# Designing a minibinder against a DUF4142 protein

This site asks a binder to solve two chemical problems at once. Part of it is helical surface crowded with carboxylates, which are costly to bury without polar partners, and part is a greasy stretch of tryptophan, valine and leucine. The target is a DUF4142 domain-containing protein from Armatimonadota, and the binder is a three-helix, 63-residue minibinder.

Target sequence: MSRWMCVVSVLLLGGCGSDSSKAGVSAPASSPPTSMGSPATPEERLFESLRSAAFQFAASVTGIESSLEEARGLAASSAVSAETKEALADVIDYLDSAGSIVSELTDIVPSRSDLAVQFKNYKKKRESHALTAEDALADLQECRGLLSSIVESTPVGRASGVEHLLSVIEVNIQDVEGALRTLTEDLD

Starting binder: MSRSSRSSRRREQQEWLDRQLRRLQGYSAEDRERARAILEAAKNASPRARRAVVFAIAFALDN

Here is the predicted structure of the unmutated complex.
């Protein structure tokens, strides 16, 4: 019963956008490439799956932040219509949501000792992370739909900024799709 | 916003809700019903606010 009180508080406060989320974007720590050879132990396969996905999510966070900055610049531009600014406000909301989600997914790699002790728990968490990544992907796909609609309704040569943003969001989608494939690939 | 855009928004909200409900498979019926009520209330909120609600639900289910 009490575990749900915090959730109700979040719902009641959720009408105010707060950027108090811990959006820690750190430079990815590059380690030497892991051997592509099999056979890795199940623990090694799980660890590599989480690590590879986290690396892709880290790159995706950077890409989404760049898309967000670009969308805000377009929305502030006198060169776009008020109708386009309204659509871009929705794009910005979806990008902000997707960026928050993917930022959380950059921190999914446990220590090797924690993984060994809690192997089944981390296998289940991997499935949960994939579902979370699907939420980010859905947000990016809504952005793609909104931007495509703007491009289709805008005279040729007048949508170049929006077309560029759309092309960058396509890359964001590809990166999240790649990480999602990593999280859903059979380990066994 | 056109009537088509409102229709698209309602579709997006329903799809979002359906995705969240699929995440509840495997929890007790009591937990699923509680989470459903909260998600129904949240579906009209901004994408960011909805994400905060989803995060809070995940904590409640795990603790």
């Amino acid at each position: 019963m009490s575990r749900w009180m915090c959730v109700v508080s979040v719902l009641l406060l959720g009408g105010c956008g707060s950027d108090s989320s811990k959006a820690g974007v750190s430079a990815p720590a590059s380690s030497p490439p892991t051997s592509m050879g099999s056979p890795a132990t199940p623990e090694e396969r799980l660890f590599e799956s989480l690590r590879s996905a986290a690396f892709q999510f880290a790159a995706s966070v950077t890409g989404i932040e760049s898309s967000l900055e670009e969308a805000r610049g377009l929305a502030a531009s006198s060169a776009v219509s008020a109708e386009t600014k309204e659509a871009l406000a929705d794009v910005i909301d979806y990008l902000d949501s997707a960026g928050s989600i993917v930022s959380e997914l950059t921190d999914i790699v446990p220590s090797r000792s924690d993984l060994a002790v809690q192997f089944k728990n981390y296998k289940k968490k991997r499935e949960s992370h994939a579902l979370t990544a699907e939420d980010a992907l859905a947000d990016l796909q809504e952005c793609r739909g909104l931007l495509s609609s703007i491009v289709e309704s805008t005279p040729v040569g007048r949508a170049s900024g929006v077309e560029h943003l759309l092309s960058v969001i396509e890359v964001n989608i590809q990166d999240v799709e790649g990480a999602l494939r990593t999280l859903t690939e059979d380990l066994d | 916003m056109s009537r088509s855009s409102r229709s698209s928004r309602r579709r997006e909200q329903q799809e979002w809700l359906d995705r969240q409900l699929r995440r509840l498979q495997g929890y007790s019926a009591e937990d699923r019903e509680r989470a459903r009520a909260i998600l129904e209330a949240a579906k009209n909120a901004s994408p960011r606010a909805r994400r905060a609600v989803v995060f809070a639900i995940a904590f409640a289910l795990d603790n």

All structures and binding effects here are computed; none has been measured. Each trial makes a replacement in the best design so far, called the reference, and is compared with it.

## Helix 1 and the acidic face

The first trial is R23M, and predicted binding suffers badly. Binder Arg23 lies against target Leu131, hydrogen-bonds to Thr132 and forms a salt bridge with Asp135. Methionine could supply the packing but cannot replace the charged, hydrogen-bonding tip, which probably explains the loss. The variant has no reliably modelled binding mode, and Arg23 stays.

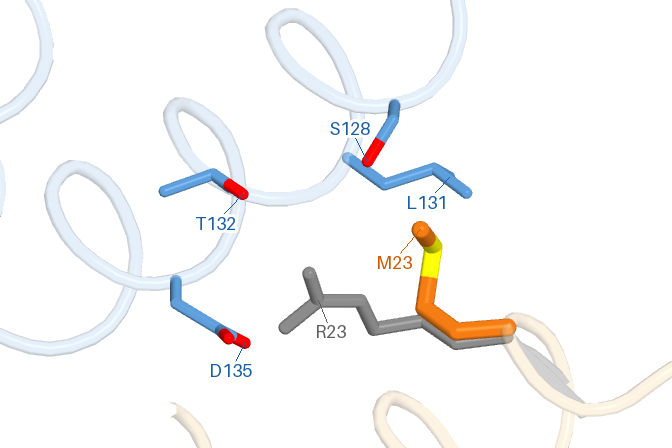
R23M overlaid on the reference pose, with the old side chain gray, the new one orange, and target Ser128, Leu131, Thr132 and Asp135 blue. Dashes in these pictures mark polar contacts in a single prediction; the text follows the consensus of the predictions, so the two can differ.

Evaluating E12D suggests poorer binding to the target. Binder Glu12 hydrogen-bonds to target Tyr94 and rests against both that ring and Glu142, despite the like charge of Asp139 nearby. Aspartate keeps the charge but is one methylene shorter, so it may suffer the repulsion without reaching the tyrosine. This is only an inference, since the variant's placement is uncertain.

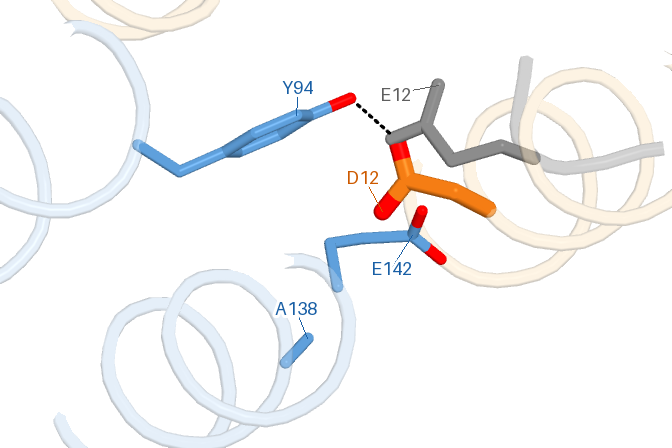
E12D with target Tyr94, Ala138 and Glu142.

With Q20N, modelled binding comes out far weaker than for the reference. Binder Gln20 donates a hydrogen bond to target Asp135. Asparagine carries the same amide on a shorter stem, and no convincing complex emerges with it. The likely lesson is that keeping a functional group helps little if it can no longer reach its partner.

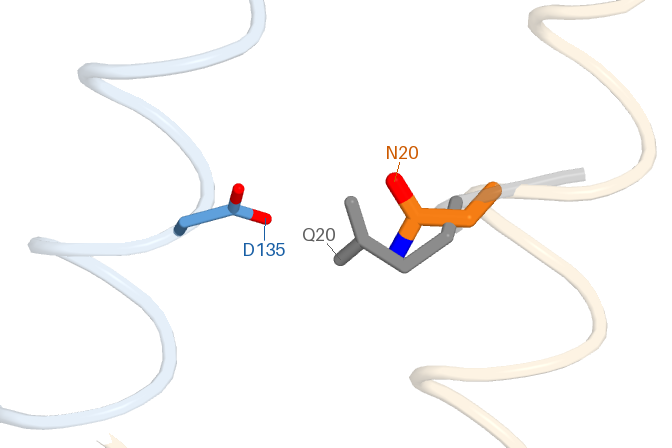
Q20N with target Asp135.

If R19F is made, binding is expected to be much poorer. Binder Arg19 also pairs with target Asp135, through a salt bridge. A phenyl ring cannot balance that charge and might shut out water as well, though the variant cannot be positioned well enough to tell. The starting design remains the reference.

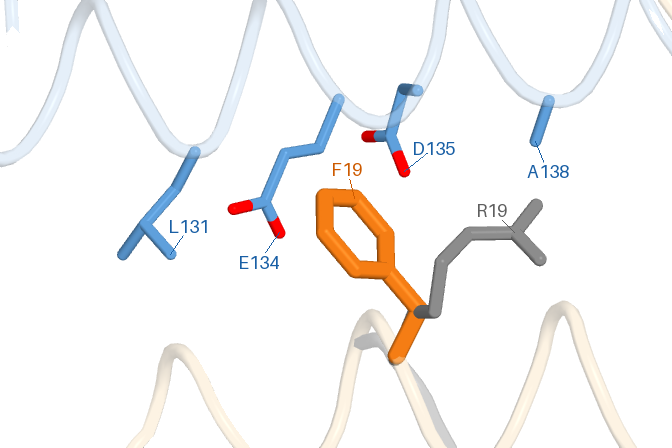
R19F overlaid on the reference pose, beside target Leu131, Glu134, Asp135 and Ala138.

## Helix 3 and the binder's tail

As for A60E, predicted binding is essentially unaffected. Binder Ala60 sits against target Arg3 and Trp4, while the glutamate touches Arg3 and Val7. You might expect a salt bridge to the arginine, but only packing appears. Trading one contact for another seems to bring no net benefit, so Ala60 is kept.

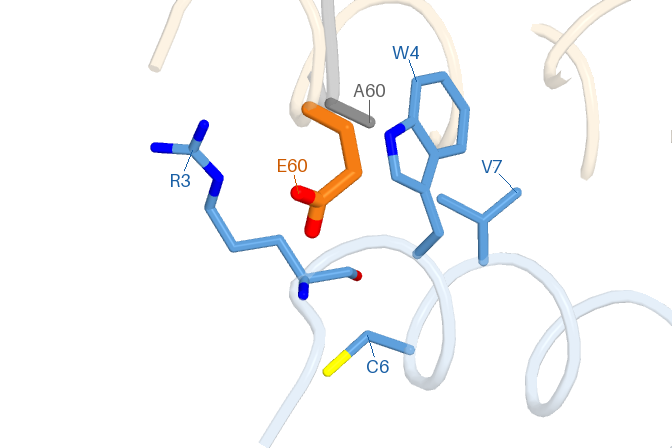
A60E with target Arg3, Trp4, Cys6 and Val7.

Modelling N63Q suggests unchanged binding. The binder's terminal Asn63, just past helix 3, only grazes target Arg3, and the longer glutamine settles against it. Elsewhere, binder Arg11 loses its salt bridge to target Glu142. These changes may cancel, or both may be minor, and the replacement is not carried forward.

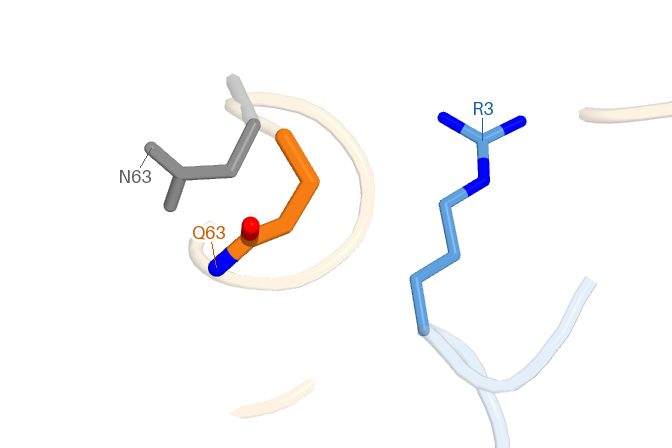
N63Q with target Arg3.

With F55P, computed binding comes out stronger, and this variant becomes the reference. Neither phenylalanine nor proline at binder position 55 makes lasting contact with the target, so the contacts do not explain the gain. Proline restricts the backbone and lacks an amide hydrogen, and it might alter the shape of helix 3, but that is a guess.

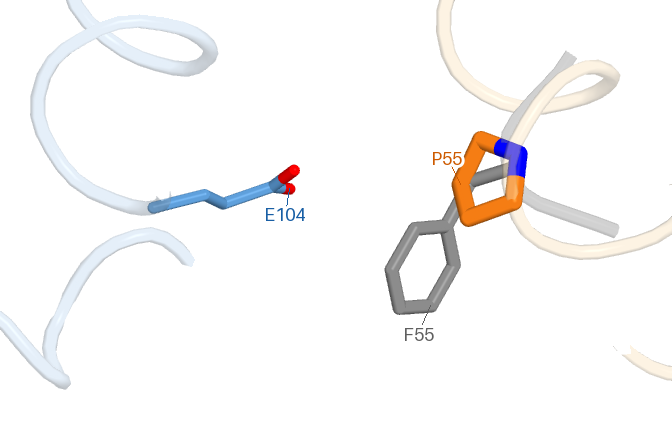
F55P with target Glu104.

If A58R is added to the Pro55 design, the prediction is for far poorer binding, so it is dropped. Binder Ala58 has no persistent target partner, and arginine merely brushes target Ser128. So slight a contact does not account for the loss. Perhaps the bulky, charged side chain disturbs the binder's own packing.

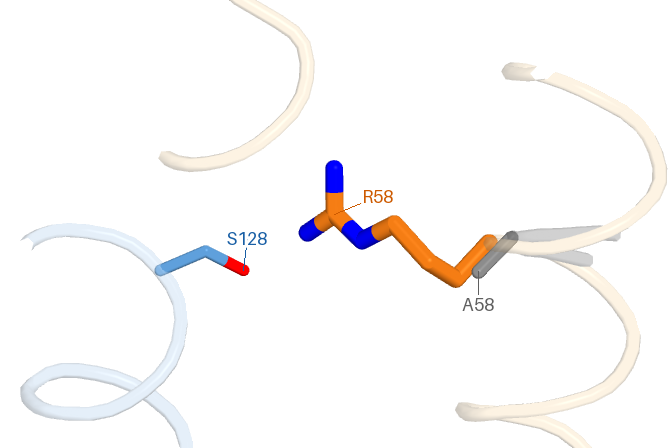
A58R with target Ser128.

In the case of V53M, predicted binding hardly moves. Binder Val53 leans on target Leu11, and methionine extends to Val7 and Val10 as well, while binder Ala49 loses touch with target Gly14. Either hydrophobic side chain seems to suit this patch, with no advantage from covering more of it. Val53 stays.

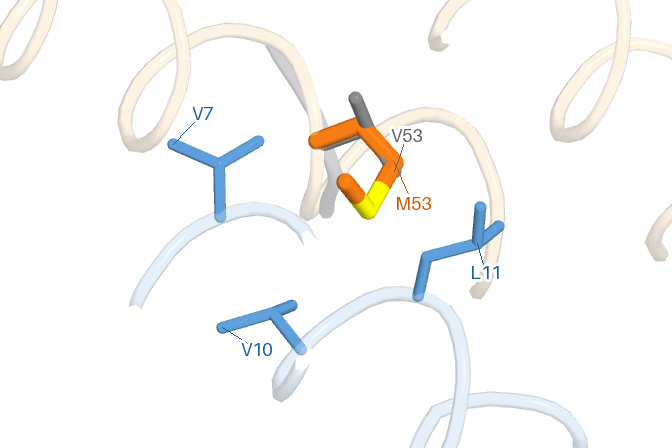
V53M with target Val7, Val10 and Leu11.

The calculation for R51E suggests poorer binding. In the reference, binder Arg51 lies along target Ser97, Ser100 and Ile101, hydrogen-bonds to Ser100 and forms a salt bridge with Glu104. Glutamate keeps the Ser100 and Ile101 interactions but gives up Ser97 and the salt bridge. Offering an acid where Glu104 had a complementary partner is the probable cost, and the reference stands.

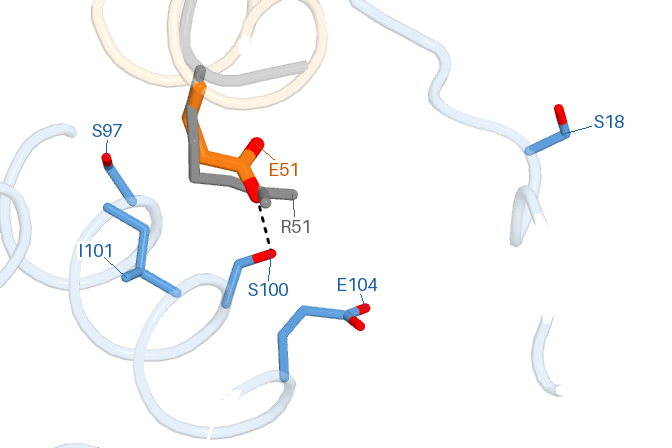
R51E with target Ser18, Ser97, Ser100, Ile101 and Glu104.

With R51H, predicted binding comes out far stronger, and His51 joins Pro55 in the reference. The histidine packs against target Ile101 and hydrogen-bonds to Glu104, leaving the serines behind. Binder Arg48 now contacts target Ser97, while binder Arg22 loses a salt bridge to target Glu134. Taken together, arginine, glutamate and histidine suggest that position 51 needs a hydrogen-bond donor for Glu104 but can do without a salt bridge. A compact ring may provide that donor with less flexibility to lose than arginine has.

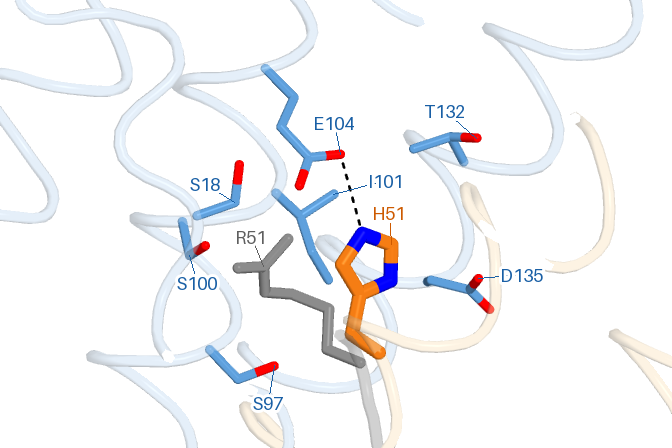
R51H with nearby target residues, including Ser97, Ser100, Ile101 and Glu104.

## Around target Glu142 and Tyr94

If S8R is made, binding is expected to be better, and Arg8 is carried forward. Binder Ser8, early in helix 1, has no stable contact with the target. Arginine reaches target Glu142 for a salt bridge and lies across Gly145 and Leu146, so both its charge and its length plausibly help. Other contacts shift too. Binder Arg11 gives up its own bridge to Glu142, and binder Glu15 no longer sits close to that like charge. Binder Arg23 trades its hydrogen bond to target Thr132 for a salt bridge with Glu134, and binder Pro47 picks up target Asp93.

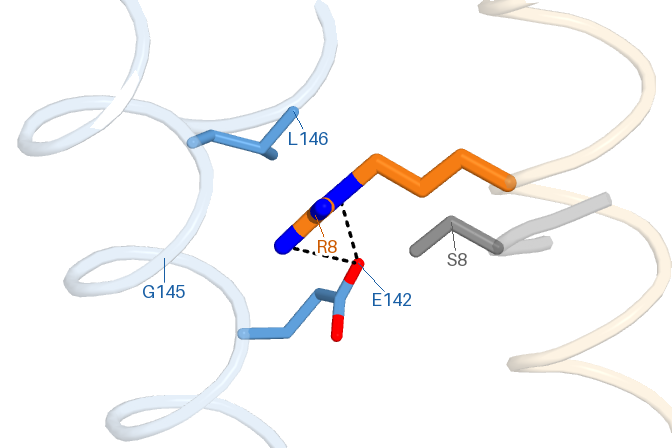
S8R with target Glu142, Gly145 and Leu146.

Turning to E12L, modelled binding suffers greatly. Leucine touches target Ala138 and Glu142 and removes the like charge near Asp139, but it loses the hydrogen bond and packing that binder Glu12 makes with Tyr94. Binder Arg19 gains packing against target Leu131, Glu134 and Asp135. However, binder Arg8 leaves target Leu146, and binder Arg23 loses its bonds to Glu134 and the Leu131 backbone. Since aspartate also fares worse here, the position seems to need a hydrogen-bond acceptor long enough to reach Tyr94. Glu12 stays.

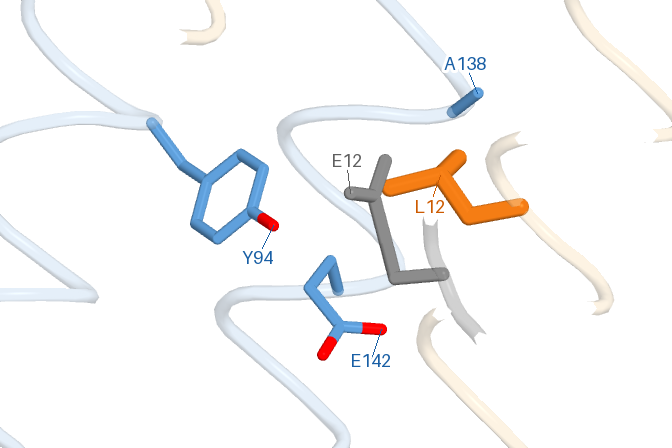
E12L with target Tyr94, Ala138 and Glu142.

Modelling R50M suggests much poorer binding, so it is discarded. Binder Arg50, on helix 3, makes only glancing contact with target Tyr94 and Asp139, yet the methionine variant finds no dependable pose. The direct contacts are too faint to explain this. One possibility is that the positive charge offsets the surrounding acids from a distance.

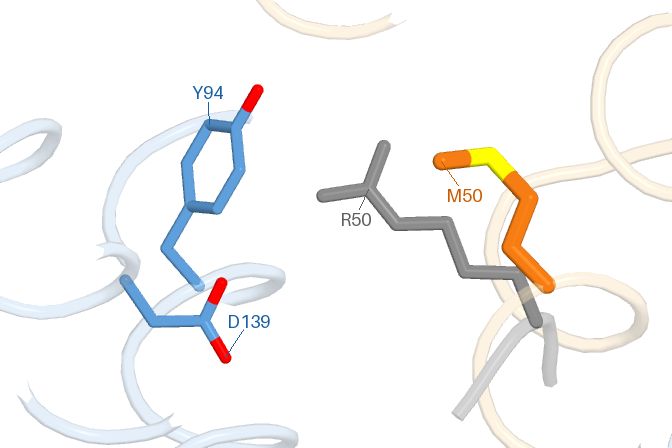
R50M overlaid on the reference pose, beside target Tyr94 and Asp139.

## Helix 2 and the start of helix 1

With I38P, computed binding comes out weaker than for the reference. Binder Ile38, in helix 2, covers target Trp4 and Val7, whereas proline retains only Trp4. On the same helix, Ala35 comes off target Trp4 and Asp31 loses its salt bridge to target Arg3, as might happen if proline distorts the backbone. Binder Arg23 also loses target Glu134. New contacts from binder Arg11, Val53 and Ile57 to target Glu142, Val10 and Val7, respectively, apparently fail to compensate, and Ile38 is kept.

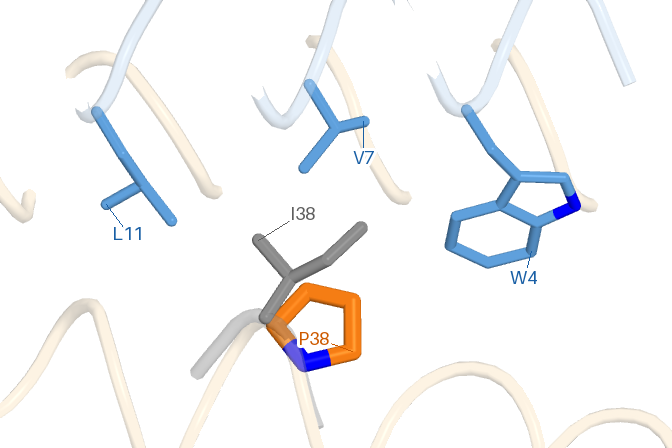
I38P with target Trp4, Val7 and Leu11.

If R8V is made, binding is predicted to be poorer, so Arg8 stays. Valine scarcely reaches target Glu142 and loses both the salt bridge and the packing against Gly145 and Leu146. Binder Glu15 is again close to Glu142, binder Arg23 switches back from target Glu134 to Thr132, and binder Arg48 gains packing against target Asp96. Much of this resembles the Ser8 arrangement, supporting the idea that a long, positive side chain suits position 8.

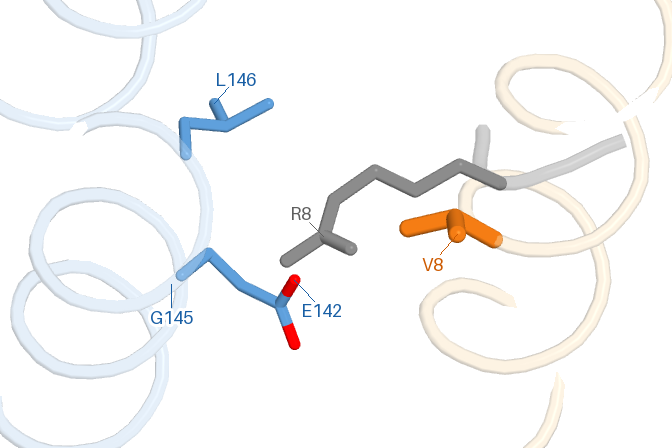
R8V with target Glu142, Gly145 and Leu146.

## The whole interface

The best design overall is S8R+R51H+F55P. It is predicted to bind far better than the starting design, and its interface is modelled with confidence.

Final binder: MSRSSRSRRRREQQEWLDRQLRRLQGYSAEDRERARAILEAAKNASPRARHAVVPAIAFALDN

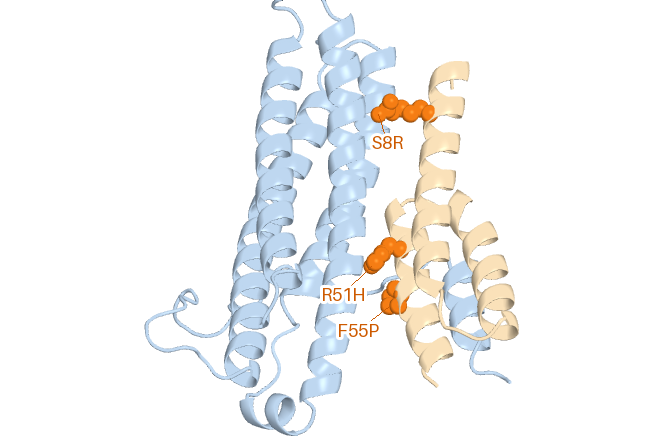
The final complex, with the target pale blue, the binder pale orange, and the side chains changed by S8R+R51H+F55P as orange spheres.

On the acidic face, the predictions favor long polar side chains. Binder Arg19, Gln20 and Arg23 converge on target Asp135, binder Arg8 pairs with target Glu142, and binder Glu12 reaches target Tyr94. On helix 3 they favor a compact donor, His51, against target Ile101 and Glu104. They also prefer binder Arg50, Pro55 and Ala58, for reasons the contacts leave open.

On the greasy stretch from target Trp4 to Leu11, the favored design presents nonpolar residues, including Ala35, Ile38, Val53, Ala56, Ile57 and Leu61, though most of these were not varied. Extra length at binder position 53 or 63, or an acid at 60, brings no predicted gain.

The predictions argue against shortening the binder's side chains at 12 and 20 or going hydrophobic at 8, 12, 19, 23 or 50. They also disfavor an acid at 51, arginine at 58 and proline at 38.